# Designing a minibinder for a DUF3237 family protein

The target is a DUF3237 family protein from Oxalobacteraceae, possibly a single domain of it.

Target sequence: MHKHGSINLERVVMSKVTIGKHWFPAGGGQNSVVQLVAPADNKQGVILRTISLGNGGLGQAQVAIYADTHAPASPGDGNTRQIAVYNSADFTSLIVPYEIEVPAGLGIWLGFTGSAQAQLTYDFIDE

Starting minibinder sequence: SESELSDEAQLRRMRRRLRFLEQNLRQEAGNIERFKEEGEDTVPNPEEILAAMEAYFENLYQQFLQQQQALREFLRRIRRKRQ

Structure prediction before any mutation:
Amino acid sequence: MHKHGSINLERVVMSKVTIGKHWFPAGGGQNSVVQLVAPADNKQGVILRTISLGNGGLGQAQVAIYADTHAPASPGDGNTRQIAVYNSADFTSLIVPYEIEVPAGLGIWLGFTGSAQAQLTYDFIDE
Amino acid sequence: SESELSDEAQLRRMRRRLRFLEQNLRQEAGNIERFKEEGEDTVPNPEEILAAMEAYFENLYQQFLQQQQALREFLRRIRRKRQ
């Protein structure tokens, strides 16, 4: 085997993330679903660039990102593919530390319960 | 429960919660204003996004009002204990 069979410490570097041109600035209504991208509009793929999921208030809250051919009927819909989820308590947040590519033909939705929130930027591929 | 925390600790907790809610409300009010001024062209569905932002603000605002009332009731209880 080449020397690449051992640990390569130079590869332990945090990747940078580009700010996308499309923006979901913050929000979510209690028990709501918000469409970011319709399936028909995702012609060549979408890259979710920056992703912050959180709870800006009190009590249990969930925010999830769904990518599927159809919208979730409600937050927590088990029939729609969740690609990220954050279950949270008061005033907490999570930053997803990598970009997510969503294949062409899938839509993207956010589902919110409680005072959950999300902040995202994204790009359409070949835009 | 309240009996498991000192009155001082509970008061600090309640005040901290109010500060965070107020800070987040101010931030969301600014985000809504900025979205109306310059953000609508950055999304394909600006009416839906704005509605979501406003719903979120209203949710936080109701939490803020509830916490203000809870603090007033707590302070009233403390004052009665000390009389």

Every structure here is computed, and every gain, loss or tie in binding is an estimate rather than a measurement.

## The loop around target L58 and the patch at F91

Is R17Y+T42Y+Q63Y likely to strengthen binding? No, it probably weakens it greatly. In the starting binder, R17 on helix 1 rests against target L58 and F91 and forms a salt bridge with D90, while the backbone of binder T42 hydrogen-bonds to target H22. Binder Q63, on helix 2, lies against target G57 and L58 and hydrogen-bonds to S115 and the L58 backbone. Tyrosine lacks arginine's charge and glutamine's flexible amide, but the mutant cannot be placed reliably, so no one edit can be blamed. The starting design remains the incumbent, the best so far.

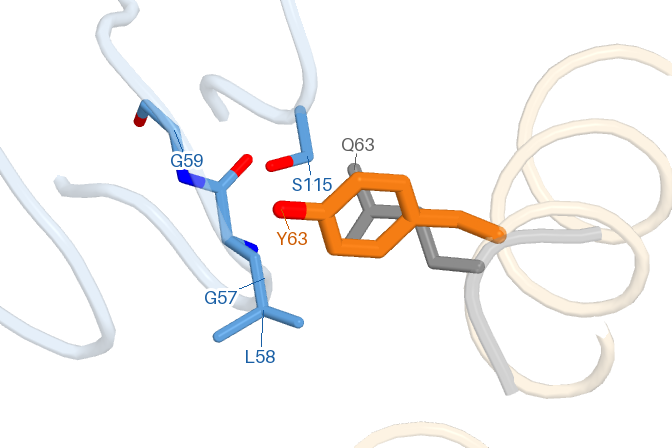
Q63Y laid onto the earlier pose near target G57, L58 and S115, with the old side chain gray, the new one orange and target residues blue. Here and below, any dashes link polar atoms that lie close in one sampled model; the discussion ignores those that don't recur across predictions.

If R17F+F20M+R34L were made, would you expect a stronger or weaker binder? Much weaker, by prediction. All three positions lie on helix 1, where binder F20 joins R17 against target F91 and binder R34 leans on target W23. Hydrophobic replacements might seem to suit these aromatic partners, but they remove the charge that pairs with target D90. With no dependable model of the complex, that explanation is only a guess.

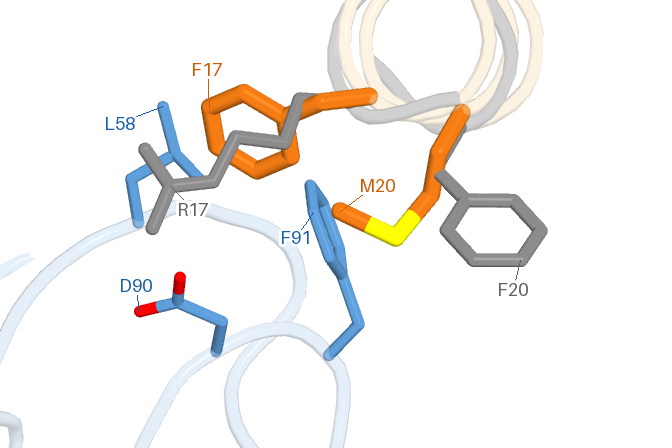
R17F and F20M laid onto the earlier pose beside target L58, D90 and F91.

## The strands around target Q35 and P25

May I ask whether N45D is bad news for predicted binding? Yes, very bad news. Binder N45 sits in the loop between the helices and hydrogen-bonds to the backbone of target Q35, and the mutant has no clear binding position. Aspartate is nearly the same shape as asparagine, but it is negatively charged and cannot donate a hydrogen bond, which suggests that the neutral amide matters here.

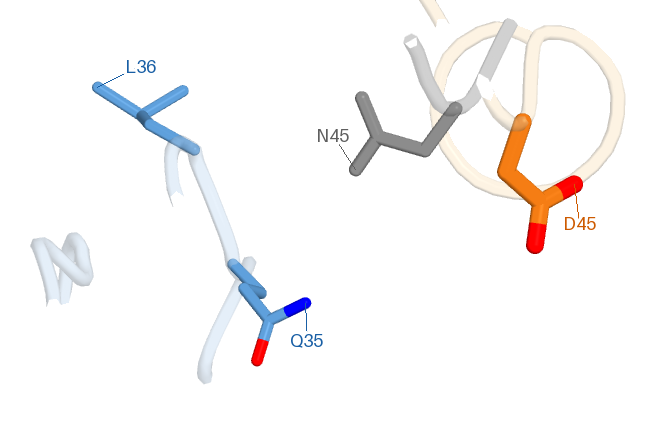
N45D laid onto the earlier pose next to target Q35 and L36.

Should V43I+E48Y go into the affinity-maturation round? No; the prediction is that it badly undermines binding. Binder V43, in the loop, only grazes target W23 and Y122. Binder E48, on helix 2, rests on target V34 and hydrogen-bonds to the Q35 backbone. Both replacements add bulk, which may be hard to fit against these strands, though the mutant's placement is too uncertain to tell.

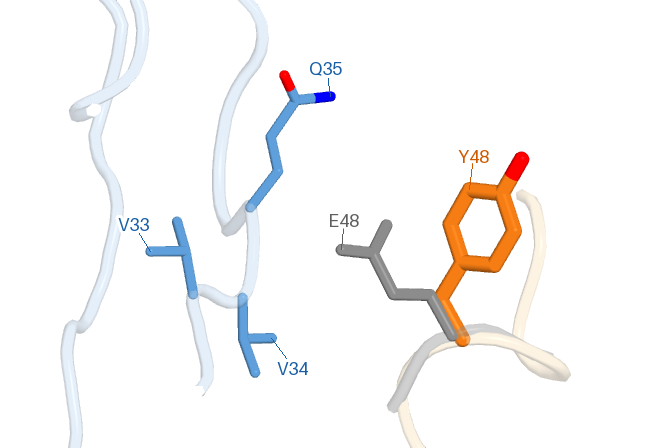
E48Y laid onto the earlier pose alongside target V33, V34 and Q35.

Is I49L+M53W+Y56N likely to strengthen binding? No, a large loss is predicted. These edits run along one face of helix 2, where binder I49 meets target F24 and binder M53 meets P25. Binder Y56 spreads over target G27, G28, S115 and Q117, hydrogen-bonding to Q117 and the G56 backbone. Asparagine could cover little of that surface, and tryptophan may crowd P25, but no convincing complex emerges to separate these effects.

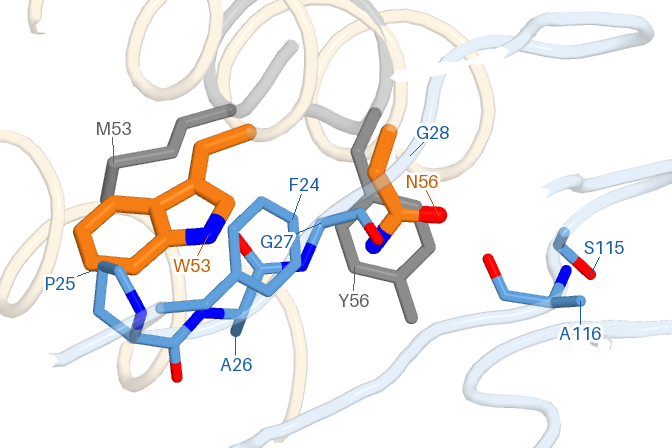
Y56N and M53W laid onto the earlier pose near target F24 to G28, S115 and A116.

With E48Q alone, would you call the modelled binder stronger or weaker? Stronger, and this mutant becomes the incumbent. Binder Q48 only brushes target V33, V34 and Q35, giving up the glutamate's closer contact and hydrogen bond, and binder F35 loses touch with target P25. The contacts therefore do not explain the gain. One possibility is that shedding a negative charge beside the strand helps, provided the side chain stays about the same size.

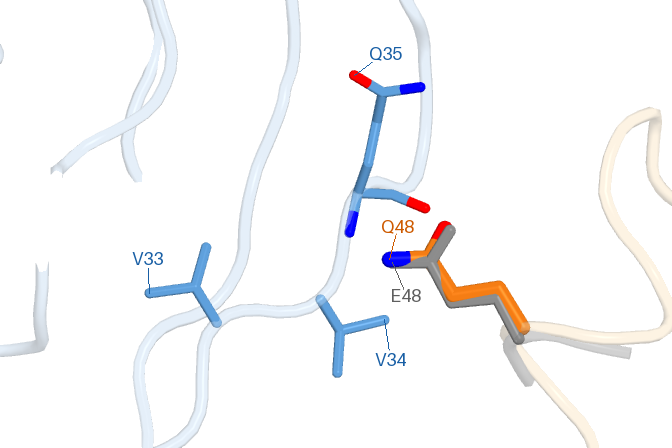
E48Q beside target V33, V34 and Q35.

Is M53F bad news for the computed binding? Yes, the predicted drop is large. Binder M53 lies against target P25, and with phenylalanine there the binder finds no reliable position. Methionine can bend to follow a surface, whereas an aromatic ring is broad and rigid. Since the mutant containing M53W also fared poorly, this site probably prefers a slim, flexible side chain.

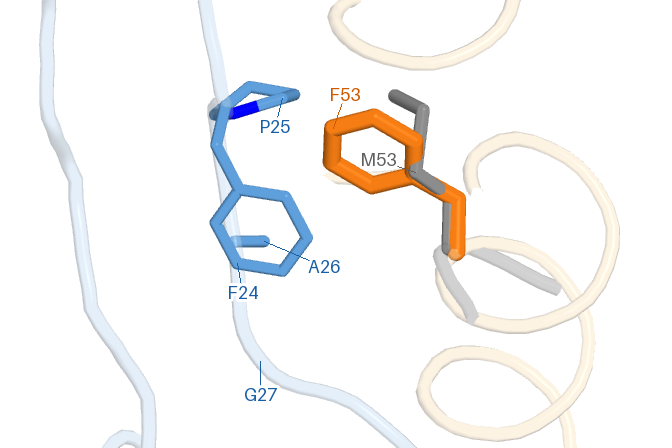
M53F laid onto the earlier pose by target F24, P25, A26 and G27.

Does N45Q+A52Y+L60H belong in the affinity-maturation round? No; it is expected to reduce binding. Binder A52 on helix 2 skims target F24, G27 to G29 and V34, and binder L60 skims G56, G57 and S115. Light contact need not mean there is room for a ring, and glutamine at binder position 45 may overreach the target Q35 backbone. Both ideas remain tentative because the mutant's pose is uncertain.

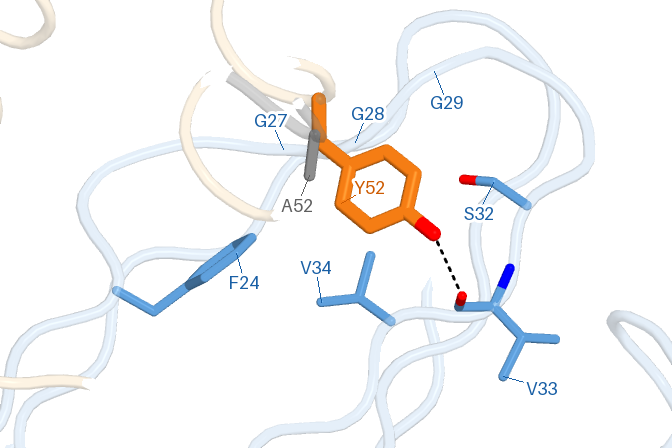
A52Y near target F24, G27 to G29 and S32 to V34.

## Target S115 and the strand around W23

Is T42V+Y56W likely to strengthen binding? No, it is probably neutral, and the incumbent stays. Binder V42 keeps the hydrogen bond to target H22, as expected for a bond made by the binder's backbone. Binder W56 covers much the same patch as the tyrosine, trading hydrogen bonds to target Q117 and the G56 backbone for one to the A116 backbone. Binder R17 and F35 also regain contact with target F91 and P25, respectively. Position 56 thus appears to tolerate another large aromatic residue.

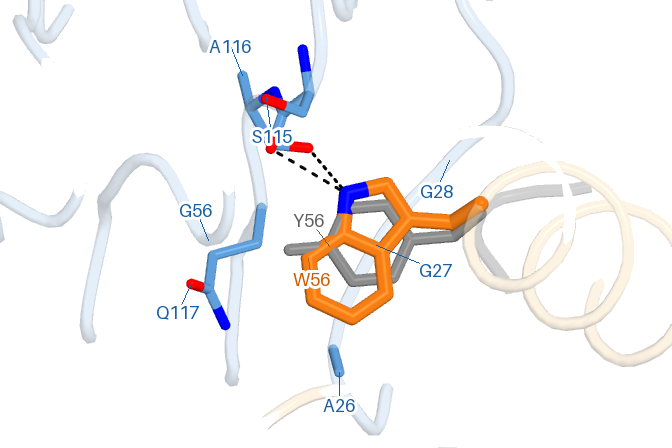
Y56W among target A26 to G28, G56 and S115 to Q117.

If Q63Y were made by itself, would you predict a stronger or weaker binder? Far weaker. Binder Q63 fits against target G57 and L58 while hydrogen-bonding to both the L58 backbone and S115, and a stiff tyrosine ring probably cannot reproduce that arrangement. The mutant has no trustworthy pose. This edit could have been enough to spoil the earlier R17Y+T42Y+Q63Y mutant, though that does not clear its companions.

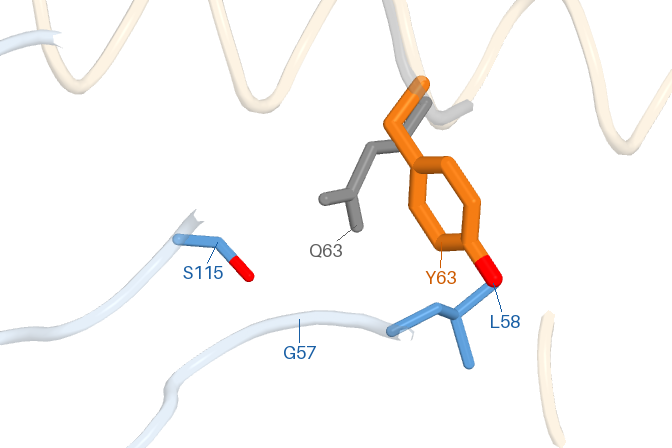
Q63Y laid onto the earlier pose against target G57, L58 and S115.

Would F20K+T42H+Q67E be bad news for predicted binding? No, it is good news, and all three edits join E48Q in the incumbent. Binder H42 keeps the backbone bond to target H22, adds a hydrogen bond to the K21 backbone and settles against W23. Binder K20 still touches target F91, presumably through its hydrocarbon stem, and binder E67 touches L58 as the glutamine did. The salt bridge from binder R17 to target D90 is lost. The histidine's new contacts are a plausible source of the gain, but the edits are not tested separately.

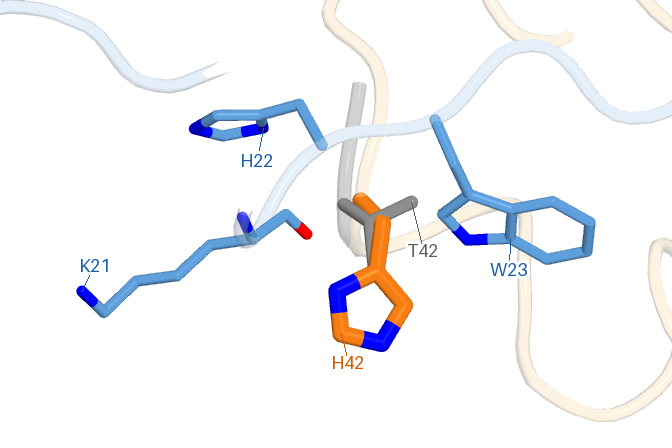
T42H beside target K21, H22 and W23.

Should K20I+N59D be taken into affinity maturation? No; it seems to undermine binding in the model. Binder I20 keeps the contact with target F91. On helix 2, binder N59 hydrogen-bonds to the target G114 backbone, whereas D59 instead lies against Q30 and bonds to Q30 and S115. Binder R17 recovers its salt bridge, but Q63 slips off target G57. The lost G114 bond may matter more than its replacements, although K20I could also contribute.

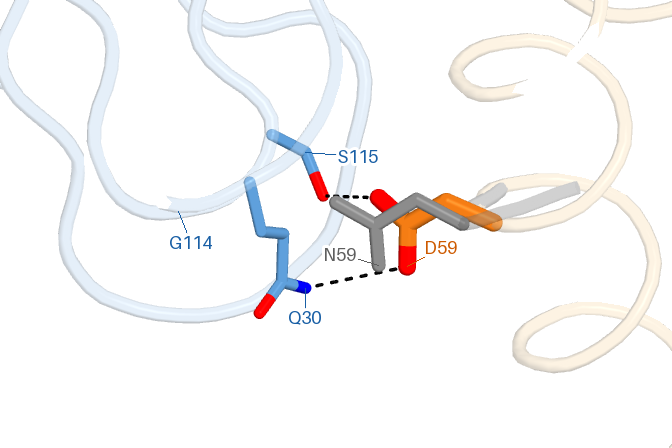
N59D near target Q30, G114 and S115.

Is L21I+Q63G+E67F likely to tighten binding? No, it probably loosens it a great deal. Binder I21 on helix 1 still meets target L58 and F91, and binder F67 still meets L58, but G63 holds none of the glutamine's contacts. Binder R17 gains contact with target D90 and F91, while binder H42 loses its bonds to K21 and H22. Glycine has no side chain to bond with and tends to destabilize helices, making it the leading suspect among the three.

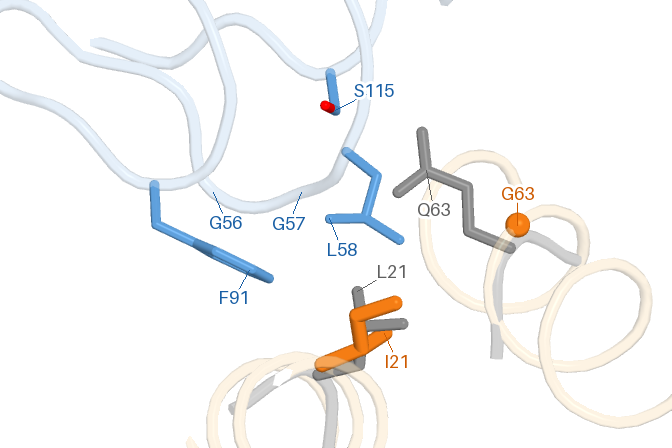
L21I and Q63G near target G56, G57, L58, F91 and S115.

## The surface from target W23 to G29

If S6P+E28Q were made, would you expect the result to bind more strongly or more weakly? More strongly, by prediction, and both edits enter the incumbent. Binder position 6, near the start of helix 1, has no lasting target contact before or after. Binder E28 only grazes target A26 and G27, but Q28 rests on A26 and hydrogen-bonds to the P25 backbone, which needs a donor that glutamate lacks. Binder N31 gains contact with target W23 and P25, and binder N24 bonds to Q117, though H42 loses its bond to target K21. E28Q is the likelier cause, but the proline may help indirectly.

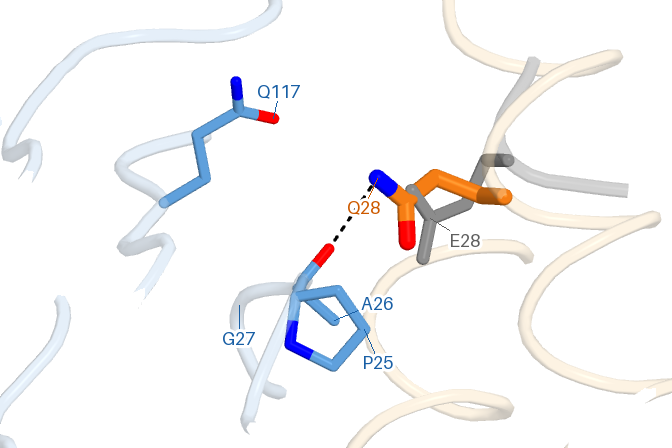
E28Q near target P25, A26, G27 and Q117.

Might Y56I+L60I be bad news for the modelled binding? Yes, the predicted loss is large. Binder I56 reaches only target G28, G29 and S115, without the tyrosine's hydrogen bonds to Q117 and the S115 backbone. Binder I60 makes firmer contact with target G56. On helix 1, N24 loses target Q117, N31 loses W23, and Q28 shifts its bond from P25 to A26. Together with the mutants carrying Y56N and Y56W, this suggests that position 56 needs a broad ring that can hydrogen-bond.

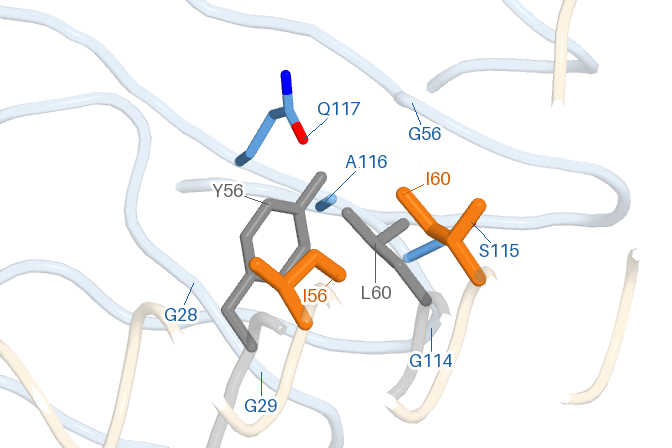
Y56I and L60I near target G28, G29, G56 and G114 to Q117.

Should H42I+I49A+A55Q go forward to affinity maturation? No; it is predicted to weaken binding sharply. Binder I42 keeps its contact and backbone pairing with target W23 but loses the bond to H22. Binder A49 scarcely reaches target F24, and Q55 on helix 2 only skims G28 and G29, as the alanine did. Binder Q28 and N45 also lose their bonds to the target backbone. Shrinking I49 may leave a gap that unsettles neighboring contacts, though H42I could share the blame.

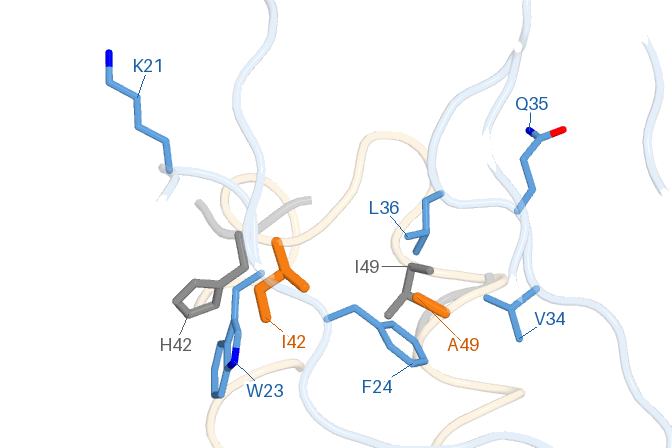
H42I and I49A near target K21, W23, F24 and V34 to L36.

Is F35E+A55V+L60F likely to strengthen binding? No, it probably weakens it severely, so the incumbent stands. Binder F35 on helix 1 covers target W23 and P25, a nonpolar patch that should suit a charged glutamate poorly. The other edits put bulkier residues where the binder passes close to the target's glycine-rich loops. No reliable complex is obtained, so their separate effects are unknown.

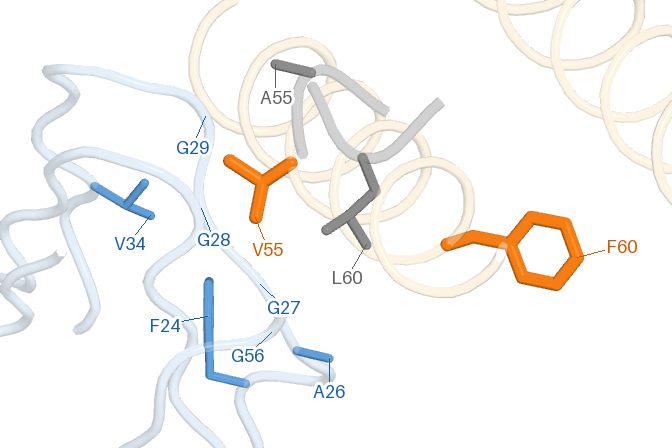
A55V and L60F near target F24, A26 to G29, V34 and G56.

## The whole interface

The best design carries S6P+F20K+E28Q+T42H+E48Q+Q67E. It is predicted to bind far better than the start, and its interface is modelled with confidence.

Final sequence: SESELPDEAQLRRMRRRLRKLEQNLRQQAGNIERFKEEGEDHVPNPEQILAAMEAYFENLYQQFLQEQQALREFLRRIRRKRQ

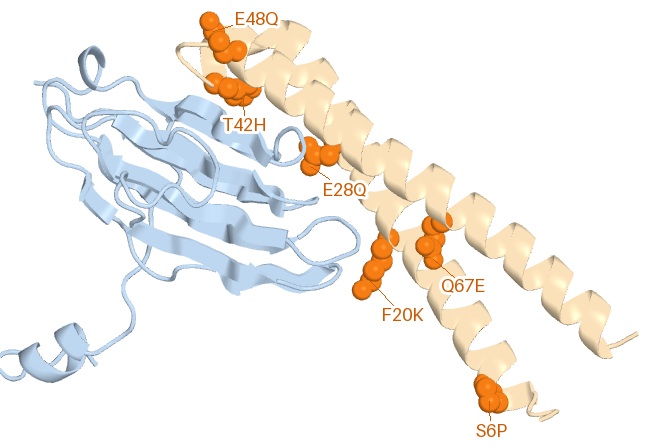
The final complex, with the target pale blue, the binder pale orange and side chains that differ from the start as orange spheres.

The predictions favor neutral amides facing the target's exposed backbone: binder N45 at target Q35, Q63 at L58 and S115, Q28 at P25, and N59 at G114. They also favor glutamine over glutamate at binder position 48, for reasons the contacts leave unclear. The single edits give the firmest evidence, supporting N45, Q48, M53 and Q63; the other preferences are inferred from combinations.

Between these polar contacts, the models favor a large, hydrogen-bonding aromatic at binder position 56, flexible M53 against target P25, I49 against F24, and F35 and H42 against W23. Binder R17, K20, L21 and E67 cover the target's L58 and F91 patch, with R17 again pairing with D90 in the final model.

The predictions argue against aspartate at binder position 45 and against rings at 53 or 63. More tentatively, they discourage shrinking positions 49, 56 or 63, putting a charge at 35, and adding bulk at 52, 55 or 60, where light contact has not proved to be spare room.